Substitutions in an antibody Fv against a bacterial ABM domain-containing protein

Target, a bacterial ABM domain-containing protein: MKESTAGFAVIYRWRLHPGKEAQFIEAWTRISELYLHRHGSLGSRLHRGPEGIWYSYAQWPDRAAREAAFSAGTLDRETGELMRSAIAETLPEIVLEPVVDLMVPTRQTKTES

Starting Fv, with heavy (HC) and light (LC) chains each numbered sequentially: VH: QVQLQESGPGLVKPSETLSLTCTVSGFSDTYQLWHWVRQAPGKGLEWLGVIDDYGDATYNTPFTSRLTISVDTSKNQFSLKLSSVTAADTAVYYCARAFARSLDHWGQGTLVTVSS VL: EIVLTQSPDFQSVTPKEKVTITCRASQSVGQLLHWYQQKPDQSPKLLIKHIYLLDSGIPSRFSGSGSGTDFTLTINSLEAEDAATYYCQQSQSRIYTFGQGTKLEIK

Structure prediction before any mutation:
Amino acid sequence: MKESTAGFAVIYRWRLHPGKEAQFIEAWTRISELYLHRHGSLGSRLHRGPEGIWYSYAQWPDRAAREAAFSAGTLDRETGELMRSAIAETLPEIVLEPVVDLMVPTRQTKTES
Amino acid sequence: QVQLQESGPGLVKPSETLSLTCTVSGFSDTYQLWHWVRQAPGKGLEWLGVIDDYGDATYNTPFTSRLTISVDTSKNQFSLKLSSVTAADTAVYYCARAFARSLDHWGQGTLVTVSS
Amino acid sequence: EIVLTQSPDFQSVTPKEKVTITCRASQSVGQLLHWYQQKPDQSPKLLIKHIYLLDSGIPSRFSGSGSGTDFTLTINSLEAEDAATYYCQQSQSRIYTFGQGTKLEIK
Repeated sequence: MKESTAGFAVIYRWRLHPGKEAQFIEAWTRISELYLHRHGSLGSRLHRGPEGIWYSYAQWPDRAAREAAFSAGTLDRETGELMRSAIAETLPEIVLEPVVDLMVPTRQTKTES
Repeated sequence: QVQLQESGPGLVKPSETLSLTCTVSGFSDTYQLWHWVRQAPGKGLEWLGVIDDYGDATYNTPFTSRLTISVDTSKNQFSLKLSSVTAADTAVYYCARAFARSLDHWGQGTLVTVSS
Repeated sequence: EIVLTQSPDFQSVTPKEKVTITCRASQSVGQLLHWYQQKPDQSPKLLIKHIYLLDSGIPSRFSGSGSGTDFTLTINSLEAEDAATYYCQQSQSRIYTFGQGTKLEIK
């Protein structure tokens, strides 16, 4: 049951070392699950973007929740190191304020298009 | 290394409750996701559900009324109870660990037969 | 529910042949598509995670490819020990699902 609404959204951006994409995806997935289940994240999605840049869209109740989660430290240091070692460059985050939310909830069989 | 082992009765009477325990060694202080999967004789793999270290469980849709998964982190164990069993519940039951959404460690499996 | 359909259900194969098994998802599963090998009377064993990343200790003759809804497991030069049933599995949904399995036997 999820009653919180996203008041704070962020796009994180990275360039990866060549050949480290699978390592990054696995590590990112583990770390993002920890944030979702243990640290108050409202979810995230990883994207391959243009020009070799990778994007993660993440939602939080507010900025304070995100800061608290990042300050708490990692529950999986080894996986955090694997994620960081795959990154060639961390680009500045893009902070977003949600204004209207018409996203379709995750459902089985999205056939209405 | 994470290792998992299923235990419990191999024979259960129809209409009773099937009860299994998975004992985990190499259990980390980090967040873990523990799964149950079964396989009827000669059939494919069927995912039953998952529980996290905090006791939050998700069940496959057909089992939501009959299946309970629980965890006891003090004993490094998680368990499965499936009520009102029939012959259709005869299967090898596996416990498994997920890491980054894949099932990378599996128990040896235990056959449970539902028979009078 | 995300349904995974494998093809073929069964294949009799000669050693050293290239073998291809397909998995089609009823909706996109992104990178969260994995492959397992199960030999007779054994537990499933993770082969490939996240479409193409080989799990530790898996021989390089195994490879995975695909995207979105269409995925392939390839064994480039079949060994006798590869006789097994192969399953794809998605974890994009909170409810994981497996394909129905593909059984490979040696001719």

Every structure and outcome here is a computed view of the interface, not a laboratory measurement.

Design 1. HC T30D and LC Y52T are made in the starting Fv, where HC T30, in CDR-H1, rests against target D76 and LC Y52, in CDR-L2, grazes target A22, I25 and R48. In their presence, predicted binding appears greatly enhanced, and this design becomes the current lead. The pose shifts, LC T52 only brushes target A22, and HC D30 lies near the like charge of target D76. These contacts do not explain the gain. Removing the bulky tyrosine may let the Fv settle better, but neither substitution can be credited alone.

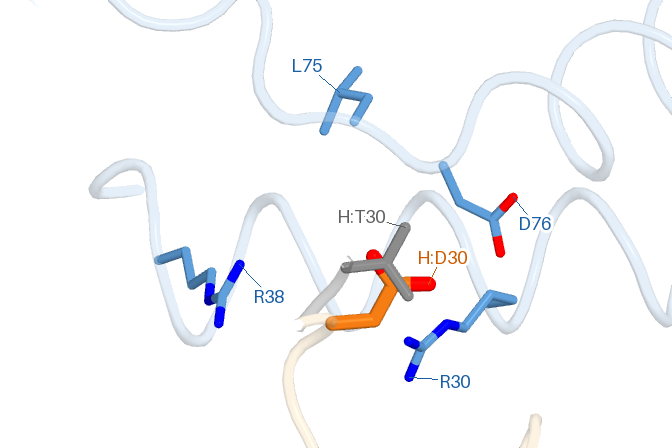
HC T30D, with the old side chain in gray, the new one in orange, and target R30, R38, L75 and D76 in blue. Here and below, any dashes link polar atoms that lie close in one sampled model; the description keeps to bonds found in a majority of the models.

Design 2. LC K49P replaces a framework lysine that lies against target E26 and forms a salt bridge with it. The substitution leaves the Fv a far weaker predicted binder and is dropped. The complex can no longer be modelled with confidence. Proline cannot pair with the glutamate and may also distort the backbone leading into CDR-L2, so either effect could be responsible.

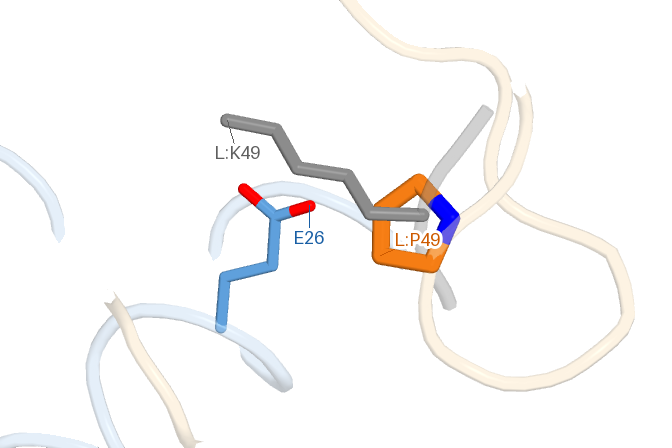
LC K49P, shown with target E26.

Design 3. HC Y31E is combined with HC D56T. HC Y31, in CDR-H1, makes a backbone hydrogen bond to target R30, hydrogen-bonds to target H37, and packs against target L34, H37 and R38. HC D56, in CDR-H2, skims target K110 and T111. The double mutant is expected to bind less avidly than the current lead and is set aside. HC E31 gains a salt bridge to target R38 but loses target H37, which HC L33 now touches, while HC T56 has no stable contact. The new charge pair may be a poor trade for the tyrosine's hold on the histidine.

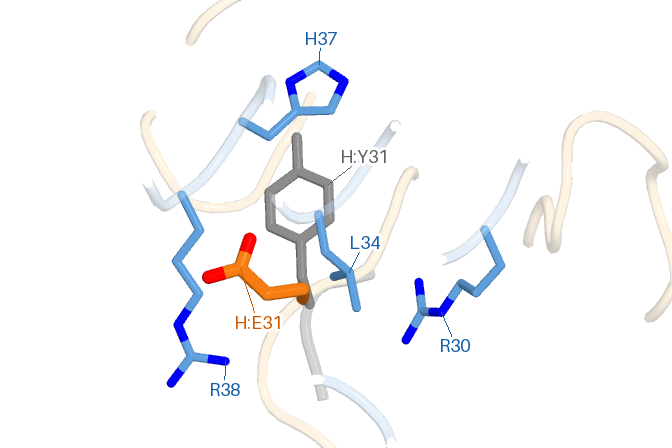
HC Y31E, shown with target R30, L34, H37 and R38.

Design 4. HC D56T is now made alone, changing the aspartate that skims target K110 and T111. In its presence, predicted binding appears essentially unaffected, and the current lead stands. The threonine keeps only a faint contact with target T111. This points to HC Y31E as the likely source of the loss in design 3.

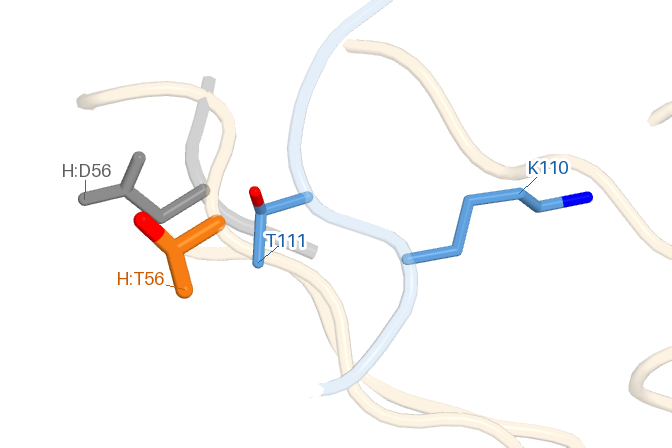
HC D56T, shown with target K110 and T111.

Design 5. HC D30H and LC L53Y alter the aspartate near target D76 and a CDR-L2 leucine that sits against target A22 and E26. The pair leaves the Fv a much weaker binder in the prediction, and neither is kept. No reliable placement emerges, so the new contacts are unknown. Tyrosine may be too large for the leucine's place against the helix, although the histidine could also contribute.

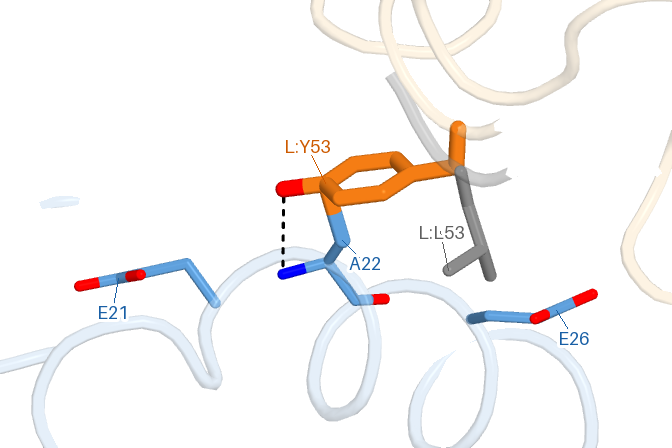
LC L53Y, shown with target E21, A22 and E26.

Design 6. LC H50D and LC L53R both fall in CDR-L2, where the histidine contacts target E26 and T29 and the leucine contacts target A22 and E26. This mutant is predicted to bind far less avidly than the current lead and is discarded. Its binding mode is uncertain. An aspartate beside target E26 would plausibly be repelled, and arginine replaces a compact nonpolar surface with a long charged one, but the two effects cannot be separated.

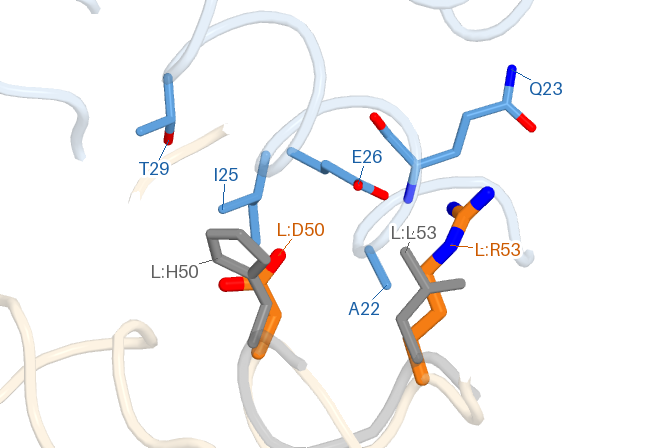
LC L53R and LC H50D, shown with target A22, Q23, I25, E26 and T29.

Design 7. HC D30Y puts an aromatic ring in place of the aspartate near target D76. With this substitution, modelled binding appears diminished, so the aspartate stays. The tyrosine lies against target L75 and D76. Adding packing and removing a like-charge pairing might seem helpful, so these contacts do not account for the loss. A small acidic residue may simply suit a neighborhood that also holds target R30 and R38.

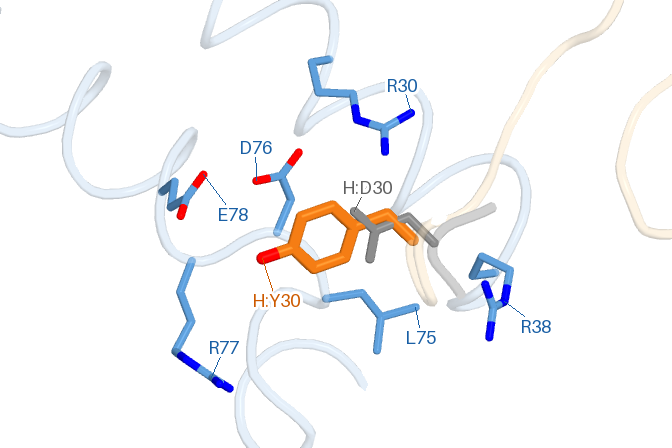
HC D30Y, shown with target R30, R38 and L75 through E78.

Design 8. HC D30E lengthens the acid near target D76, while HC R101D reverses the charge of a CDR-H3 arginine that touches target E33 and forms a salt bridge with it. Together they leave the Fv a far weaker predicted binder, and both are dropped. The Fv finds no dependable position on the target. Repulsion between HC D101 and target E33 is the more obvious explanation, though neither substitution is tested alone.

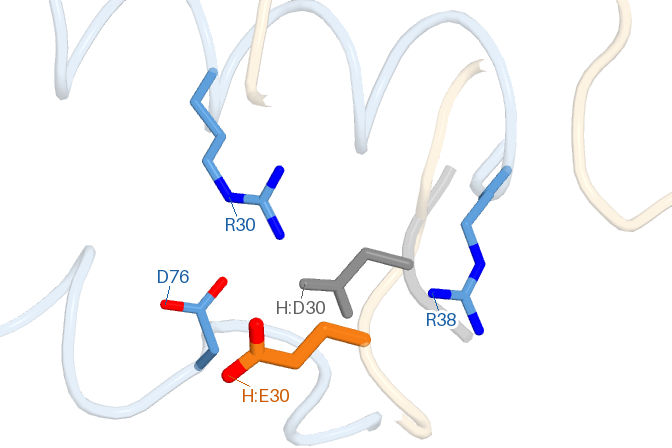
HC D30E, shown with target R30, R38 and D76.

Design 9. HC G55R adds a long basic side chain at a CDR-H2 glycine that only just reaches target E112. The mutant is expected to bind about as well as the current lead, which is retained. The arginine finds no lasting partner, even with that glutamate in the vicinity, which suggests that this position is peripheral.

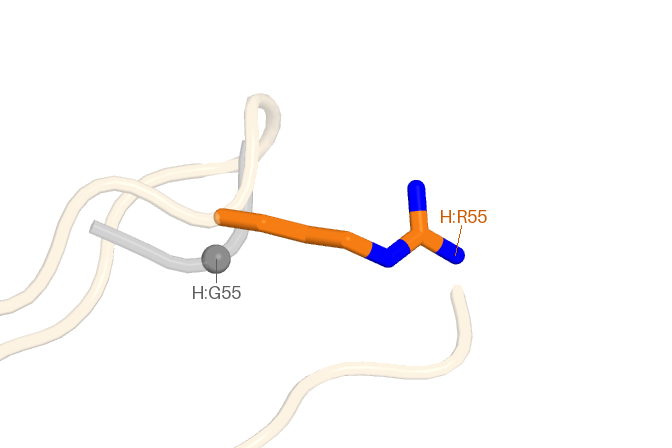
HC G55R, with no target residue near enough to be drawn.

Design 10. HC D29E and HC Y59S change a CDR-H1 aspartate with a backbone hydrogen bond to target R38 and a CDR-H2 tyrosine that leans on target K110. In their presence, predicted binding appears largely unaffected, and neither is carried forward. HC E29 merely grazes target R38, and HC S59 makes no consistent contact. Both original interactions therefore seem dispensable.

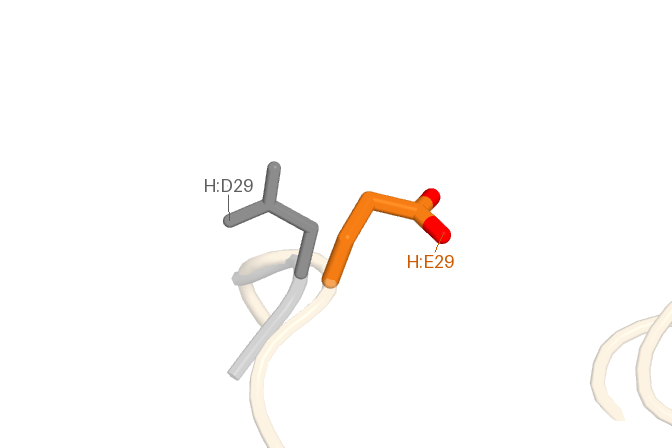
HC D29E, with no target residue within drawing range.

Design 11. HC Y54F removes the hydroxyl from a CDR-H2 tyrosine lying against target R38, and LC R94E reverses a CDR-L3 charge close to the similarly charged target R107. The pair leaves the Fv an about equally good predicted binder, so the current lead is unchanged. HC F54 still meets target R38, LC E94 hardly reaches target R107, and HC D56 gains a salt bridge to target K110. The hydroxyl seems unnecessary, and better charge matching along this target loop brings no evident benefit.

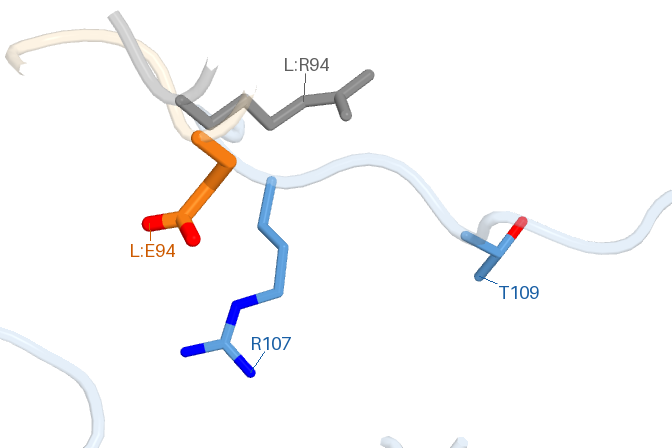
LC R94E, shown with target R107 and T109.

Design 12. HC Y54D exchanges the same tyrosine, resting on target R38, for a short acid. The mutant is predicted to bind more avidly than the current lead and takes its place. HC D54 forms a salt bridge with target R38, while HC Y31 loses its packing against target L34 and HC R101 its packing against target E33. Since tyrosine and phenylalanine appear interchangeable here, the likely lesson is that the arginine is better met from this position by a carboxylate than by a ring.

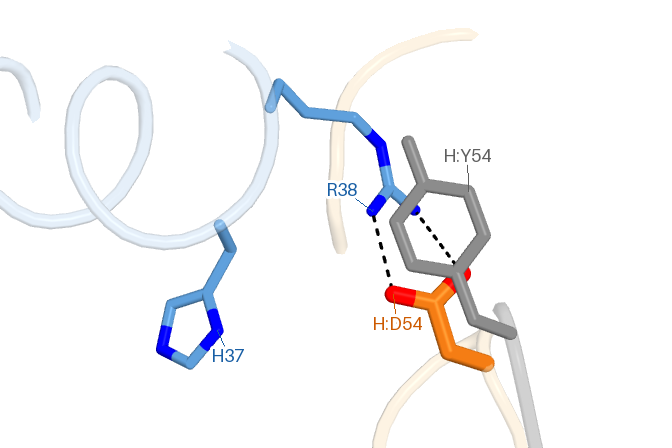
HC Y54D, shown with target H37 and R38.

Design 13. HC L33E is paired with LC R94Y. The CDR-H1 leucine lightly touches target E33, and in the current lead the arginine lies along target R107 and Q108, hydrogen-bonding to the latter's backbone. With both substitutions, computed binding appears about the same, and neither is adopted. HC E33 sits near the like charge of target E33, and LC Y94 keeps only the packing against target R107. Both positions seem tolerant, although opposing effects could be cancelling.

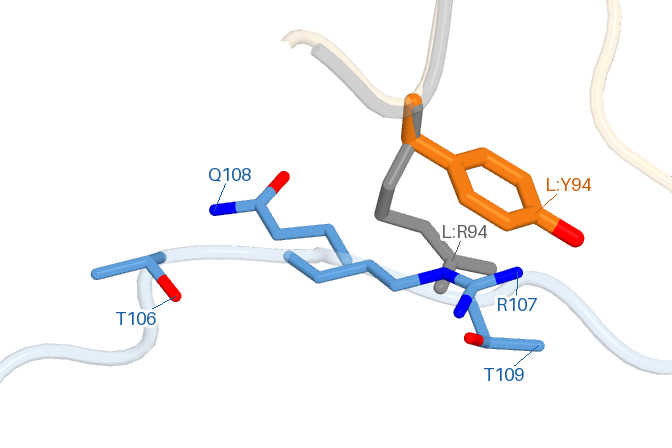
LC R94Y, shown with target T106, R107, Q108 and T109.

Design 14. HC F99V shrinks a CDR-H3 phenylalanine that spans target E26 and R30, a helical turn apart. The substitution leaves the Fv a much weaker predicted binder and is rejected. Valine reaches target R30 but not target E26, and a new backbone hydrogen bond from HC A100 to target E33 does not compensate. The broad ring is probably needed to cover the aliphatic stems of both charged side chains.

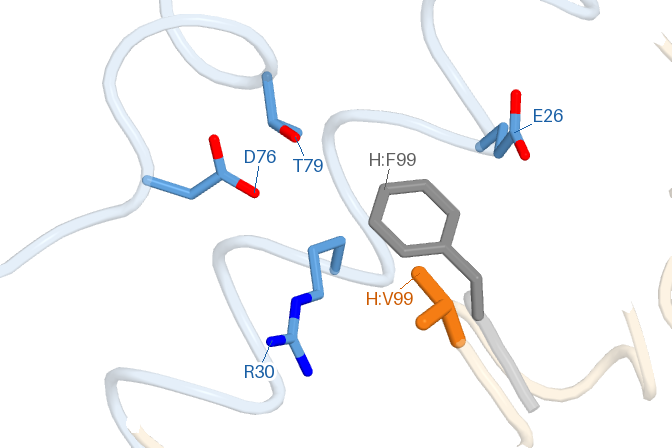
HC F99V, shown with target E26, R30, D76 and T79.

Design 15. LC H50I and LC Y96W replace a histidine that now contacts target I25 and E26 and a CDR-L3 tyrosine with no persistent target contact. The double mutant is expected to bind more avidly than the current lead, and both substitutions are carried forward. LC I50 covers target A22 as well as I25 and E26, while LC W96 still has no regular partner on the target. A better nonpolar fit at target A22 and I25 is a plausible cause, but an indirect contribution from the tryptophan cannot be excluded.

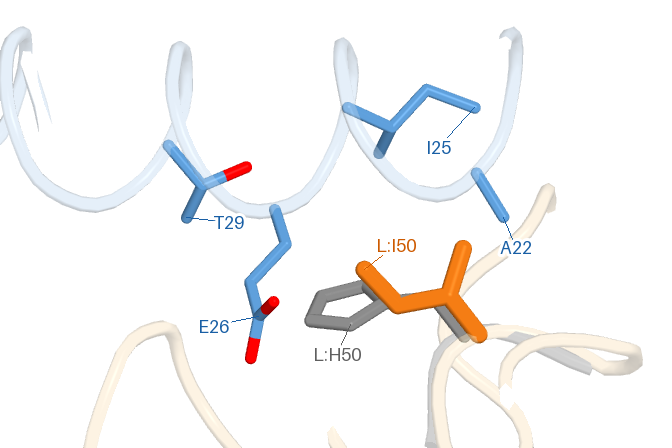
LC H50I, shown with target A22, I25, E26 and T29.

Design 16. HC Y59F and HC A100V alter a tyrosine that now just brushes target K110 and a CDR-H3 alanine seated against target E26 and T29. In their presence, predicted binding appears sharply diminished, and the current lead stands. HC V100 extends to target R30 as well, and HC F59 grazes target T111. Elsewhere, HC D56 meets target K110 and HC R101 forms a salt bridge with target E33, but LC L53 loses target A22. Because HC position 59 tolerates serine in design 10, the valine is the likelier cause, perhaps wedging the Fv out of its fit despite the added contacts.

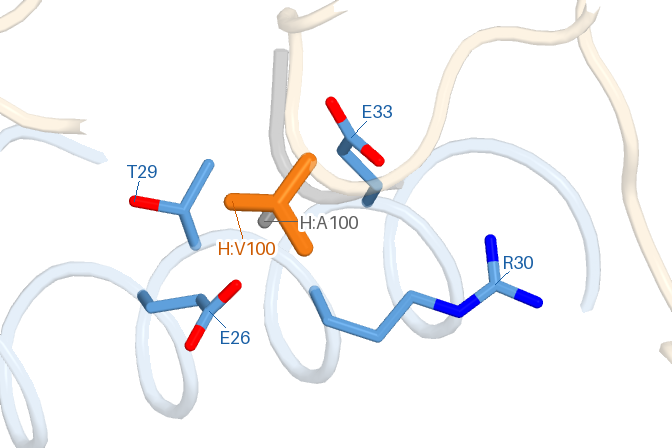
HC A100V, shown with target E26, T29, R30 and E33.

Design 17. HC Y31E is made together with LC I50F. The tyrosine has its backbone hydrogen bond to target R30, hydrogen-bonds to target H37 and lies against target H37 and R38, while the isoleucine covers target A22, I25 and E26. The mutant is predicted to bind far less avidly than the current lead and is not kept. HC E31 retains those contacts and forms a salt bridge with target R38, but HC D54 loses its own. LC F50 trades target A22 for T29, and HC F99 and A100 both come away from target E26. New links from HC D30 to target R30, and from HC V50 and LC R94 to target Q108, do not offset this. The acids may compete for target R38 while the larger ring displaces CDR-H3, though each substitution's share is unknown.

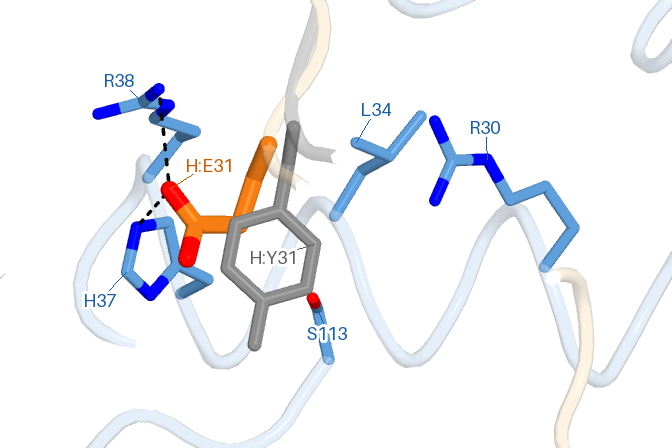
HC Y31E, shown with target R30, L34, H37, R38 and S113.

Design 18. HC A57G removes the methyl group of a CDR-H2 alanine in marginal contact with target T109 and T111. The substitution leaves the Fv about as good a binder in the prediction and is not adopted. Glycine has no sustained contact, again suggesting that this edge of the interface contributes little.

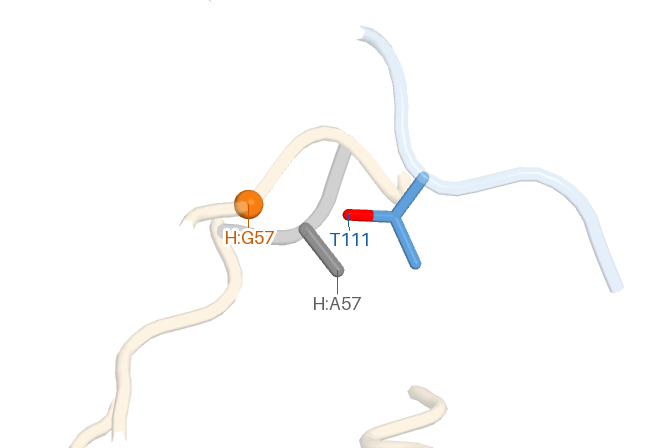
HC A57G, shown with target T111.

The best overall is design 15, which carries HC T30D, HC Y54D, LC H50I, LC Y52T and LC Y96W. Its interface is modelled with confidence, and it is predicted to bind far better than the starting Fv.

Final sequence: VH: QVQLQESGPGLVKPSETLSLTCTVSGFSDDYQLWHWVRQAPGKGLEWLGVIDDDGDATYNTPFTSRLTISVDTSKNQFSLKLSSVTAADTAVYYCARAFARSLDHWGQGTLVTVSS VL: EIVLTQSPDFQSVTPKEKVTITCRASQSVGQLLHWYQQKPDQSPKLLIKIITLLDSGIPSRFSGSGSGTDFTLTINSLEAEDAATYYCQQSQSRIWTFGQGTKLEIK

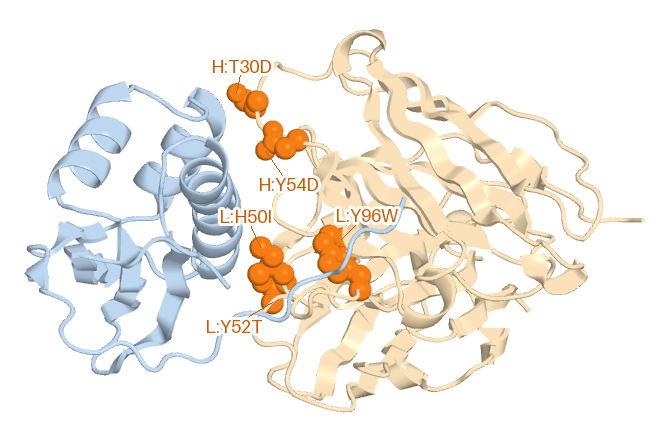
The whole final complex, with the target in pale blue, the Fv in pale orange, and side chains that differ from the start as orange spheres.

The predictions favor a binder that fits closely along the target's helical surface from A22 to R38, with target E26 as the focus. LC K49 supplies a positive partner for that glutamate, and HC F99 lays a large aromatic side chain across target E26 and R30. The single substitution tried at each carries a large predicted cost. Beside them, the preference seems to be for a small residue at HC 100 and medium aliphatic residues at LC 50 and LC 53, facing target A22 and its neighbors, although that evidence comes from paired substitutions. LC T52 and LC W96 each belong to a favorable pair, with their own contributions unresolved.

Toward the other end of this surface, the predictions favor tyrosine at HC 31 against target H37, aspartate at HC 54 to pair with target R38, and aspartate over tyrosine at HC 30. Arginine remains the safer choice at HC 101, although in the final model it rests on target T29 and has no salt bridge to target E33.

The predictions argue against proline at LC 49 and a small side chain at HC 99. Less directly, they also disfavor extra bulk at HC 100, large aromatic rings at LC 50 or LC 53, and acids at HC 31, HC 101 or LC 50. Substitutions facing the target loop from R107 to E112 generally make little difference, and added contacts there do not appear to make up for a poorer fit around target E26.